# Design review: a minibinder against an Amycolatopsis ESX-1 secretion-associated protein

The starting design was a 63-residue minibinder whose two helices lay against a largely helical target, an ESX-1 secretion-associated protein from Amycolatopsis, or possibly one domain of it. All structures and binding effects here were computed, and none were measured.

Target sequence: MSLPDPFDPGPGQGYHVYPEKLRAAADTIAEAAGLLQNFAIVDLANVALGPYDLGLPGTATNLMPGLNGLGTVDRYNAAIDTIQRITAENSTQLAVLSAALGKAANHYEQLDQEAYERMKKLEGEIK

Starting binder sequence: MSFILRRVKNILIPTPDTLVSPILDFLSDDDEGSKVVVSILEKIFKKLEKIEDKILDRVSKSL

Co-folded model of the target and the binder:
Amino acid sequence: MSLPDPFDPGPGQGYHVYPEKLRAAADTIAEAAGLLQNFAIVDLANVALGPYDLGLPGTATNLMPGLNGLGTVDRYNAAIDTIQRITAENSTQLAVLSAALGKAANHYEQLDQEAYERMKKLEGEIK
Amino acid sequence: MSFILRRVKNILIPTPDTLVSPILDFLSDDDEGSKVVVSILEKIFKKLEKIEDKILDRVSKSL
């Protein structure tokens, strides 16, 4: 059952799906995957903390009472890693969807060409 | 074409438990360090939300 066409409009839908619209959507979704990838790799890497960014032992701890510098940094960086992982996974899923839409566009182009060739053949046989 | 937008929404809209979980771990602590971290994480989530809204707007307009 891995062959159903996800873009089949179903029974009673008479509207043809244009390949050029599928390609435009695929391109937009590929750009979207890039935005999420940049967020996951670049933006989140820029907000990761070094071991002493929430306070140096003995010095900066006095400026921010209650900070456990090493433990809090570790928990914060683990949270950032989680957000990076989830966002990168979403980027990958958008890239897969983009590729699927491109493949669907190719498929509908082939169907349009086949239909055109059948109509030309019928036209020649009638006339 | 609404099914394409729905598919993108399903990919982008995280379950609250998967993205909110890091903040919840810090909300149980009532110290200044945890409050600072929660503030930073909230800014990060706001930026991600803006990116996701931008994506949804662009996809909607491409259809």

The binder's first helix ran past target Leu101, Leu97, Leu94 and Asn90 toward Arg75 and Tyr76. In the connecting loop, binder Asp29 formed a salt bridge with target Arg75. The second helix returned across target Tyr76, Val47, Phe39, Leu36 and Ala32. Each variant was built from the template, meaning the best design up to that point, and compared with it. All mutations were in the binder.

## 1. E32A + I44V

Provided E32A + I44V was present, the binder's hold on the target was predicted to tighten. Binder Glu32, at the start of the second helix, had only grazed target Pro65 and Leu67, and alanine made no steady contact. Binder Ile44 had rested on target Val47, whereas the smaller valine touched both Val47 and Phe39. A better hydrophobic fit was plausible, but neither mutation was tested alone. Both were carried forward as the new template.

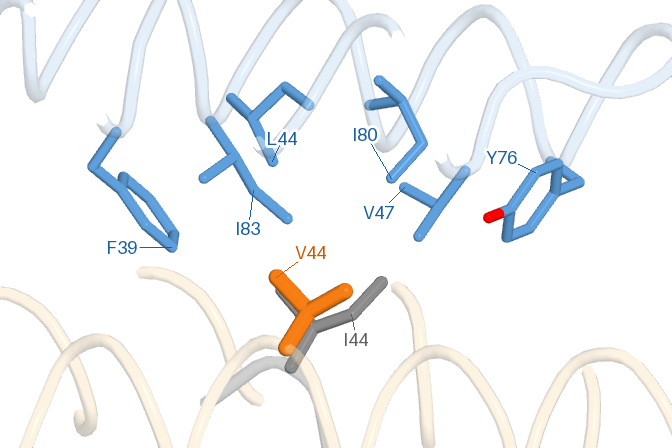
I44V near target Phe39, Val47 and Ile83, with the old side chain in gray, the new one in orange and target residues in blue. Dashes in these pictures mark polar contacts in a single prediction; the text goes by what most predictions agree on, which may be fewer bonds.

## 2. R58E

The R58E variant was built from the template and was predicted to be neither a stronger nor a weaker binder. Arg58, late in the binder's second helix, had formed a salt bridge with target Glu31. Glutamate lost it and merely brushed target Thr28. The bridge was probably dispensable, or was offset by new contacts such as binder Lys54 against target Leu35. The template stayed.

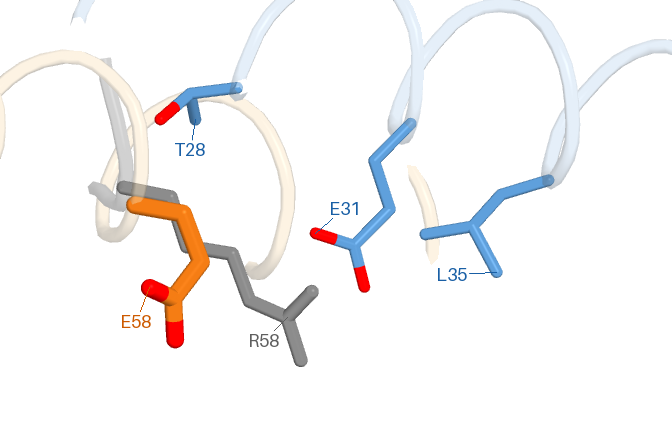
R58E with target Thr28, Glu31 and Leu35.

## 3. I55L

With I55L in place, the binder fell far below the template in predicted binding. Ile55, on the second helix, had packed against target Ala32 and Leu36. Leucine kept Ala32 but traded Leu36 for Leu94, and binder Met1 and Ser62 lost their target contacts. Leucine branches farther from the backbone, which may have unsettled the helix ends in this particular template. The mutation was dropped.

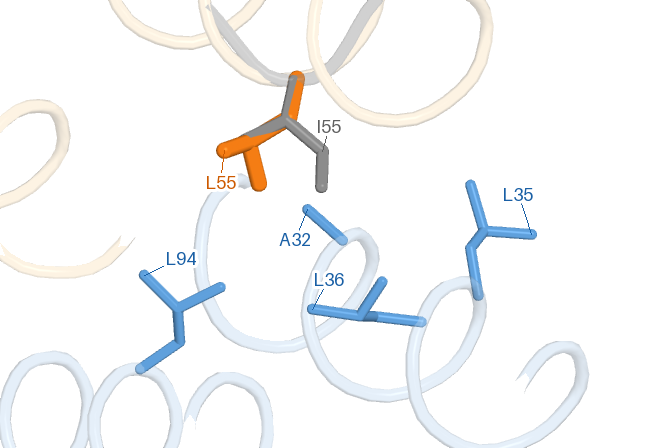
I55L with target Ala32, Leu35, Leu36 and Leu94.

## 4. V44T + E49R

The V44T + E49R variant's predicted binding paralleled the template's. Threonine, similar to valine in shape but polar, kept binder position 44 against target Phe39 while losing Val47. Binder position 49 had no steady target contact with either charge. The pair appeared tolerable but was not adopted.

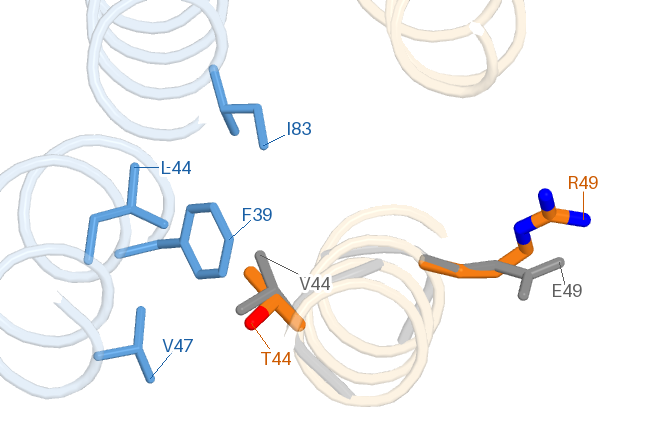
V44T + E49R with target Phe39, Leu44, Val47 and Ile83.

## 5. K54D

With K54D present, the binder's predicted hold was essentially unchanged. Lysine and aspartate alike only skimmed target Leu35 from the binder's second helix, suggesting that charge mattered little at this edge. The template kept lysine.

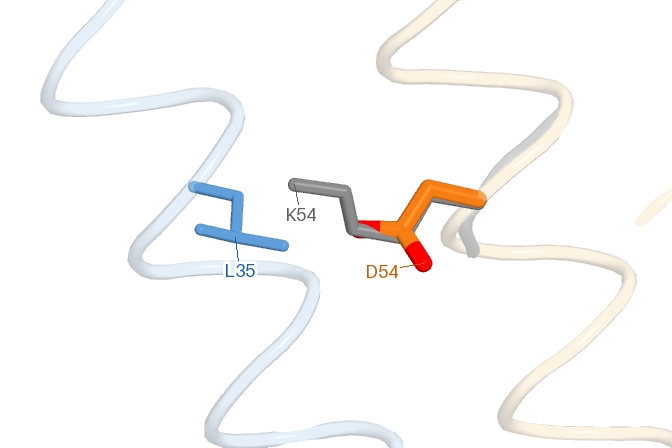
K54D beside target Leu35.

## 6. L48F

The L48F variant was predicted to be a stronger binder than its template. Leu48, midway along the binder's second helix, had touched target Phe39 and Thr87. Phenylalanine packed against Phe39 and Leu36, and its broad ring likely filled this hydrophobic patch better.

The first helix gained contacts too: binder Leu12 met target Leu36, Pro14 met target Asn90, and Thr15 hydrogen-bonded to target Thr87. Binder Met1, Phe45 and Lys47 gave up some packing. This variant became the template.

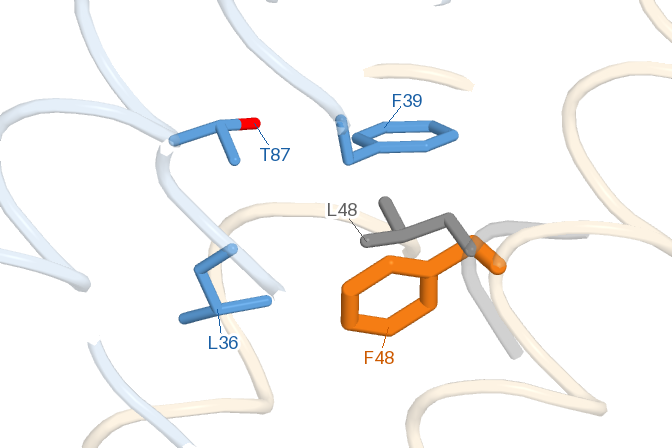
L48F with target Leu36, Phe39 and Thr87.

## 7. D25Y + V37I

With D25Y + V37I in place, the binder underperformed the template in the predictions. Binder Asp25, late in the first helix, had lightly touched target Arg75, and tyrosine packed against it. Across the loop, binder Ile37 retained valine's contact with target Tyr76 but exchanged Thr72 for Leu54. Removing negative charge near an arginine or adding bulk could each have hurt. Neither mutation was kept.

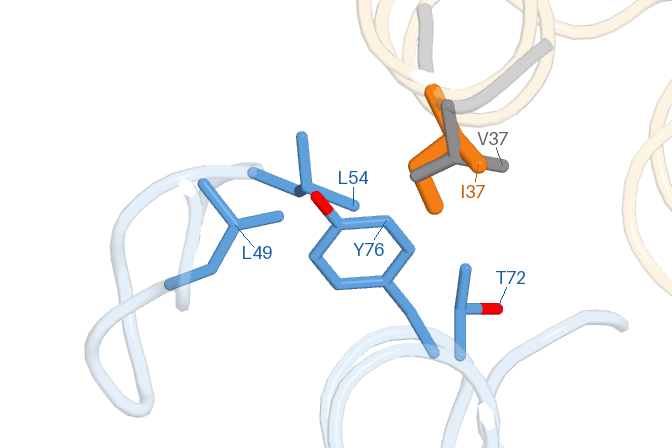
V37I with target Leu49, Leu54, Thr72 and Tyr76.

## 8. I4V + R58Q

Predicted binding of the I4V + R58Q variant was level with the template's. Near the binder's N-terminus, Val4 still reached target Leu101, as isoleucine had. Binder Gln58 replaced the salt bridge to target Glu31 with glancing contacts, again suggesting that the bridge was optional. The template stood.

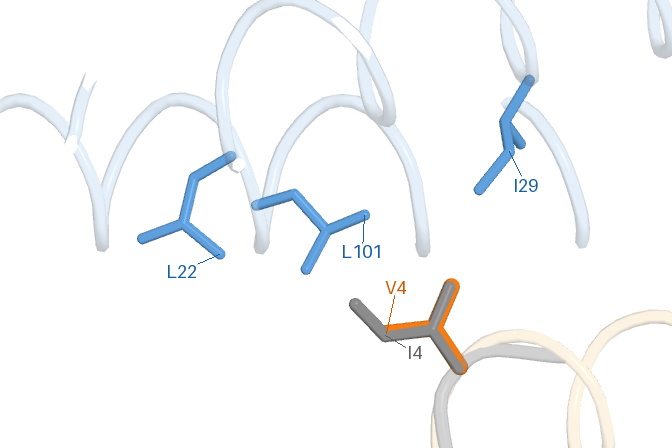
I4V with target Leu22, Ile29 and Leu101.

## 9. L41W

Once L41W was present, the binder's predicted hold loosened sharply. Leu41, on the second helix, had packed against target Tyr76, while tryptophan lost that contact and only grazed target Ile83. Binder Pro14, Thr15 and Thr18 also lost contacts, suggesting that the indole was too large for the space and displaced the neighboring helix. Leucine was retained.

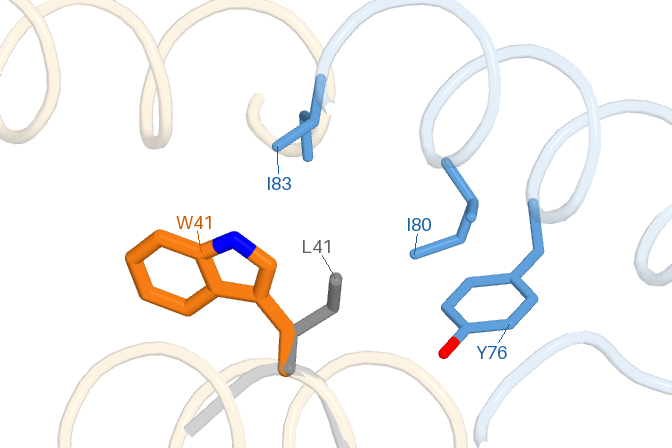
L41W with target Tyr76, Ile80 and Ile83.

## 10. K47W

The K47W variant came out as a weaker predicted binder than the template. Lys47, on the binder's second helix, had formed a salt bridge with target Asp43. Tryptophan touched Asp43 and Phe39 but could not pair charges. Binder Ile40 and Val44 also lost hydrophobic contacts, so the cost may have come from bulk as well as charge. It was not adopted.

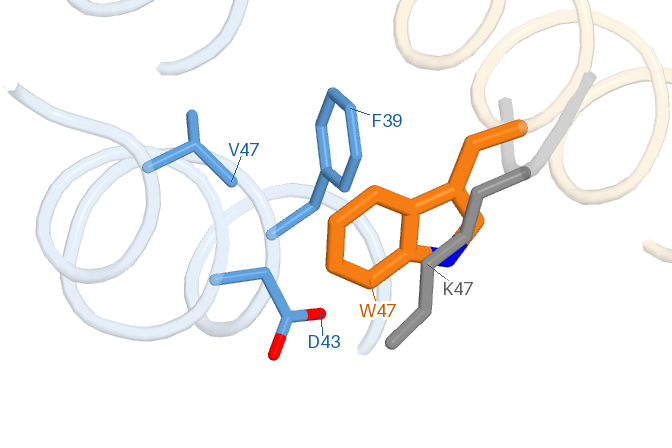
K47W with target Phe39, Asp43 and Val47.

## 11. V8I + L12H

With V8I + L12H in place, the binder fell far short of the template in predicted binding. On the first helix, binder Val8 had packed against target Ile29 and Leu94, and binder Leu12 against target Leu36. The variant could not be placed on the target with confidence. A polar histidine may have suited this hydrophobic surface poorly, but the pair could not establish that. Both were discarded.

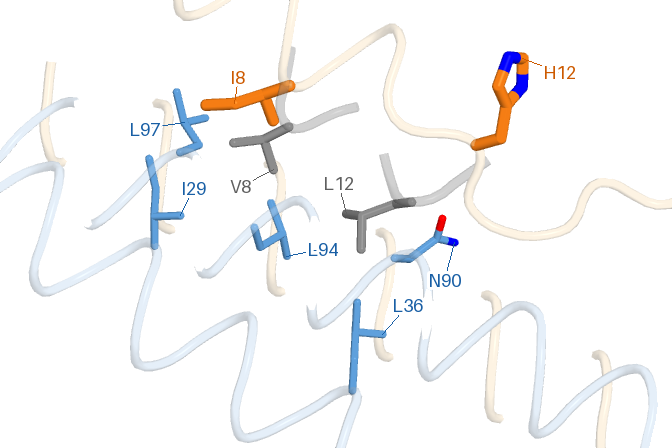
V8I + L12H with target Ile29, Leu36, Asn90, Leu94 and Leu97.

## 12. I11E + L12F + D29Y

The I11E + L12F + D29Y variant's predicted binding greatly underperformed the template's. Binder Ile11 had packed against target Asn90, Gln93 and Leu94, with a backbone hydrogen bond to Asn90. Glutamate scarcely reached Asn90. Binder Phe12 left target Leu36 and took over much of that role, while binder Thr15 lost its hydrogen bonds, suggesting that the first helix had shifted.

In the loop, binder Tyr29 packed against target Arg75 in place of aspartate's salt bridge. The loss could not be assigned to one mutation, and none was kept.

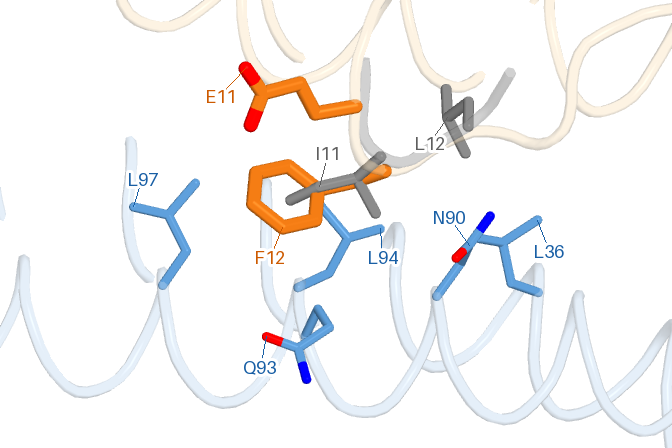
I11E + L12F with target Leu36, Asn90, Gln93, Leu94 and Leu97.

## 13. L19F + P22A + L63A

Provided L19F + P22A + L63A was present, the binder's hold was expected to tighten. On the first helix, binder Leu19 had touched target Ile83, and phenylalanine reached Phe39 as well. Binder Ala22 sat more lightly on target Ala79 than proline had, and terminal Ala63 lost a backbone hydrogen bond to target Lys21. Binder Ile40 gained target Leu49.

Added aromatic packing could have helped, as could replacing a helix-distorting proline, but no mutation was isolated. All three entered the template.

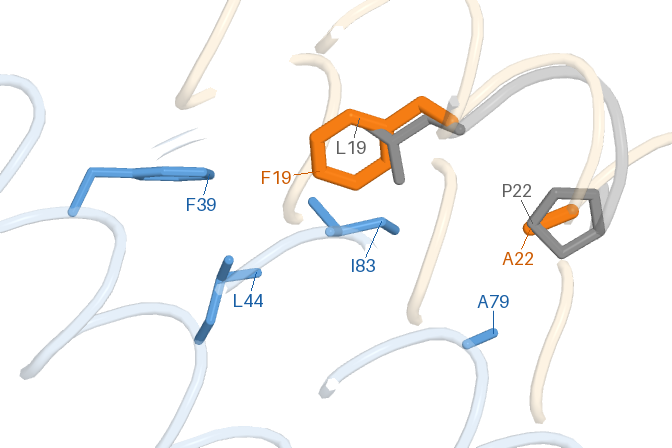
L19F + P22A with target Phe39, Leu44, Ala79 and Ile83.

## 14. F26I + F48V + R58L

The F26I + F48V + R58L variant was modelled as a much weaker binder than the template. Binder Phe26 had packed against target Thr72, Arg75 and Tyr76, which isoleucine only skimmed. Binder Val48 kept target Phe39 but lost Leu36, and binder Leu58 gave up the bridge to target Glu31. Since earlier changes at position 58 were tolerated, the missing rings were the likelier cause. The template stayed.

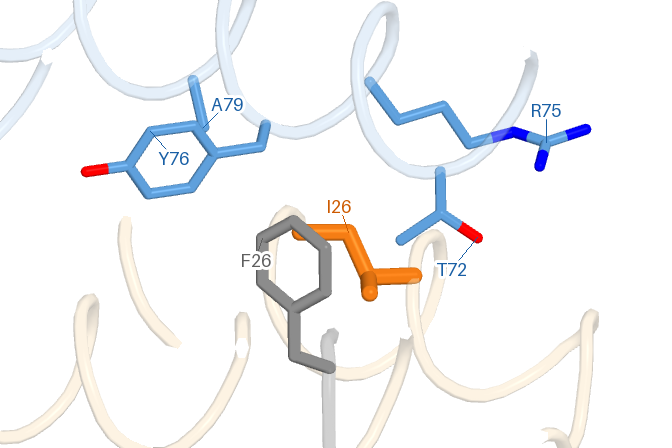
F26I with target Thr72, Arg75, Tyr76 and Ala79.

## 15. V8I + I55L

With V8I + I55L in place, the binder matched the template in predicted binding. Binder Ile8 preserved valine's contacts with target Ile29 and Leu94. Binder Leu55 kept target Ala32 and moved from Leu36 to Thr28 and Ile29. Binder Leu12 also left target Leu36, while binder Ile51 gained it.

The earlier penalty for I55L therefore seemed to depend on context, with either Ile8 or the intervening mutations accommodating it. The result also pointed to histidine as the likelier problem in variant 11. The pair was not adopted.

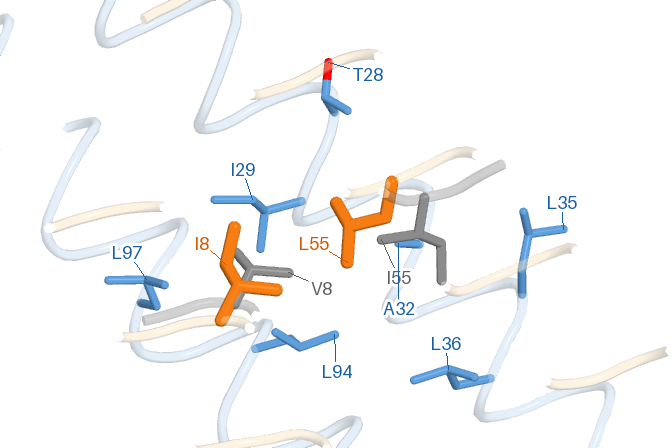
V8I + I55L with target Thr28, Ile29, Ala32, Leu36 and Leu94.

## 16. F3L

The F3L variant's computed binding was comparable to the template's. Phe3, near the binder's N-terminus, had only brushed target Tyr15, and leucine made no steady contact. This ring apparently contributed little, and the template was unchanged.

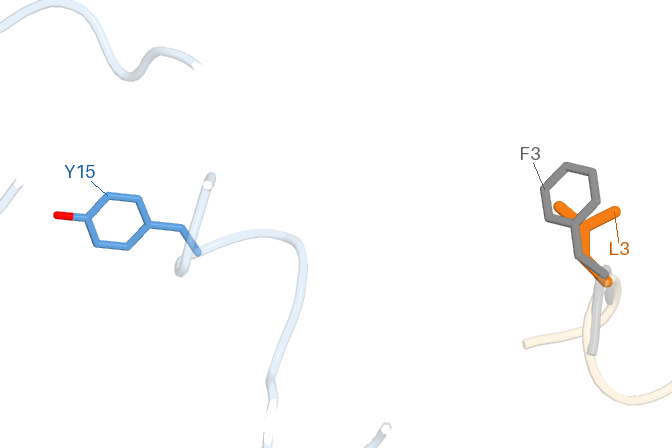
F3L beside target Tyr15.

## 17. F19I + V37A

With F19I + V37A present, the binder's predicted hold stayed about the same. Binder Ile19 kept target Ile83 but lost Phe39. Binder Ala37 lost target Thr72 and only grazed Tyr76. Binder Pro14 and Val44 regained target Asn90 and Val47, respectively, perhaps compensating. The ring at position 19 thus seemed inessential, which cautioned against crediting it for variant 13. Neither mutation was kept.

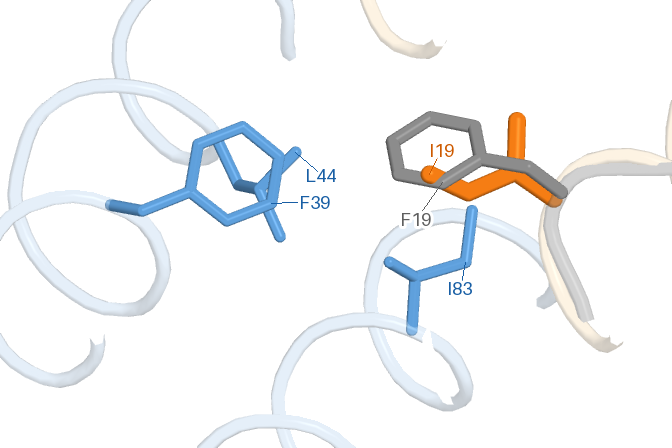
F19I with target Phe39, Leu44 and Ile83.

## 18. L12G

The L12G variant was predicted to be a far weaker binder than the template. Binder Leu12 had rested on target Leu36, and with glycine no reliable bound arrangement emerged. Variant 15 had tolerated losing that particular contact, so it probably was not the whole explanation. Glycine both removes hydrophobic bulk and destabilizes helices, and either could have mattered. Leucine stayed.

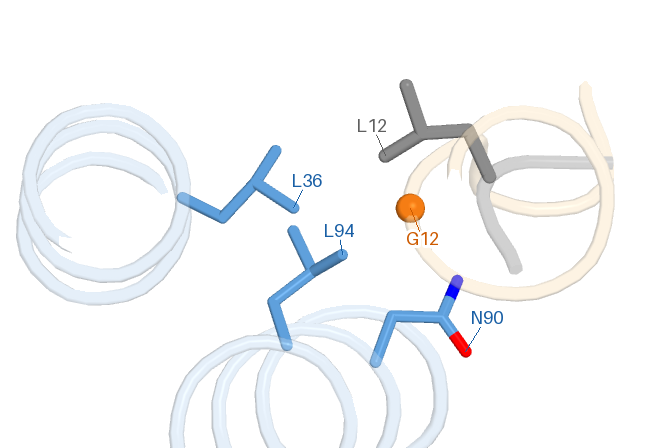
L12G with target Leu36, Asn90 and Leu94.

## The final design and what the predictions favored

The best design was variant 13, which carried L19F + P22A + E32A + I44V + L48F + L63A relative to the start. Its predicted binding was far better than the starting design's, and its interface was modelled with confidence.

Final binder sequence: MSFILRRVKNILIPTPDTFVSAILDFLSDDDAGSKVVVSILEKVFKKFEKIEDKILDRVSKSA

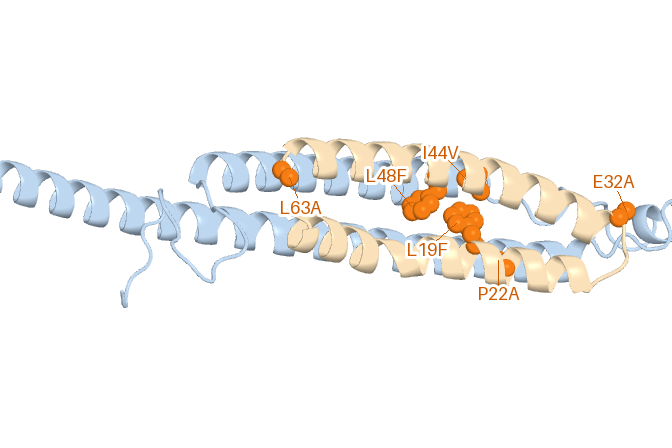
The final complex, with the target in pale blue, the binder in pale orange and side chains that differ from the start as orange spheres.

The predictions favored well-fitted hydrophobic side chains around target Leu36 and Phe39. Binder Phe48 was the only gain isolated to one mutation, and it was accompanied by small Val44 and aliphatic Ile51 and Ile55. On the first helix they favored leucine at position 12, nonpolar residues at 8 and 11 against target Leu94, and a hydrophobe at 19 against target Ile83. Around target Tyr76, the preferred binder residues were aromatic Phe26 and medium-sized Leu41.

Polar partners completed the modelled interface: binder Thr15 with target Thr87 and Asn90, binder Asp25 and Asp29 with target Arg75, and binder Lys47 with target Asp43. Their individual worth was less certain. Binder positions 3, 49, 54 and 58 tolerated change without predicted benefit.

The predictions argued against tryptophan at binder positions 41 and 47, glycine at 12, and I55L without regard to its neighbors. On the weaker evidence of combined mutations, they also disfavored polar side chains at 11 and 12, tyrosine in place of the aspartates facing target Arg75, and shrinking the rings at 26 and 48.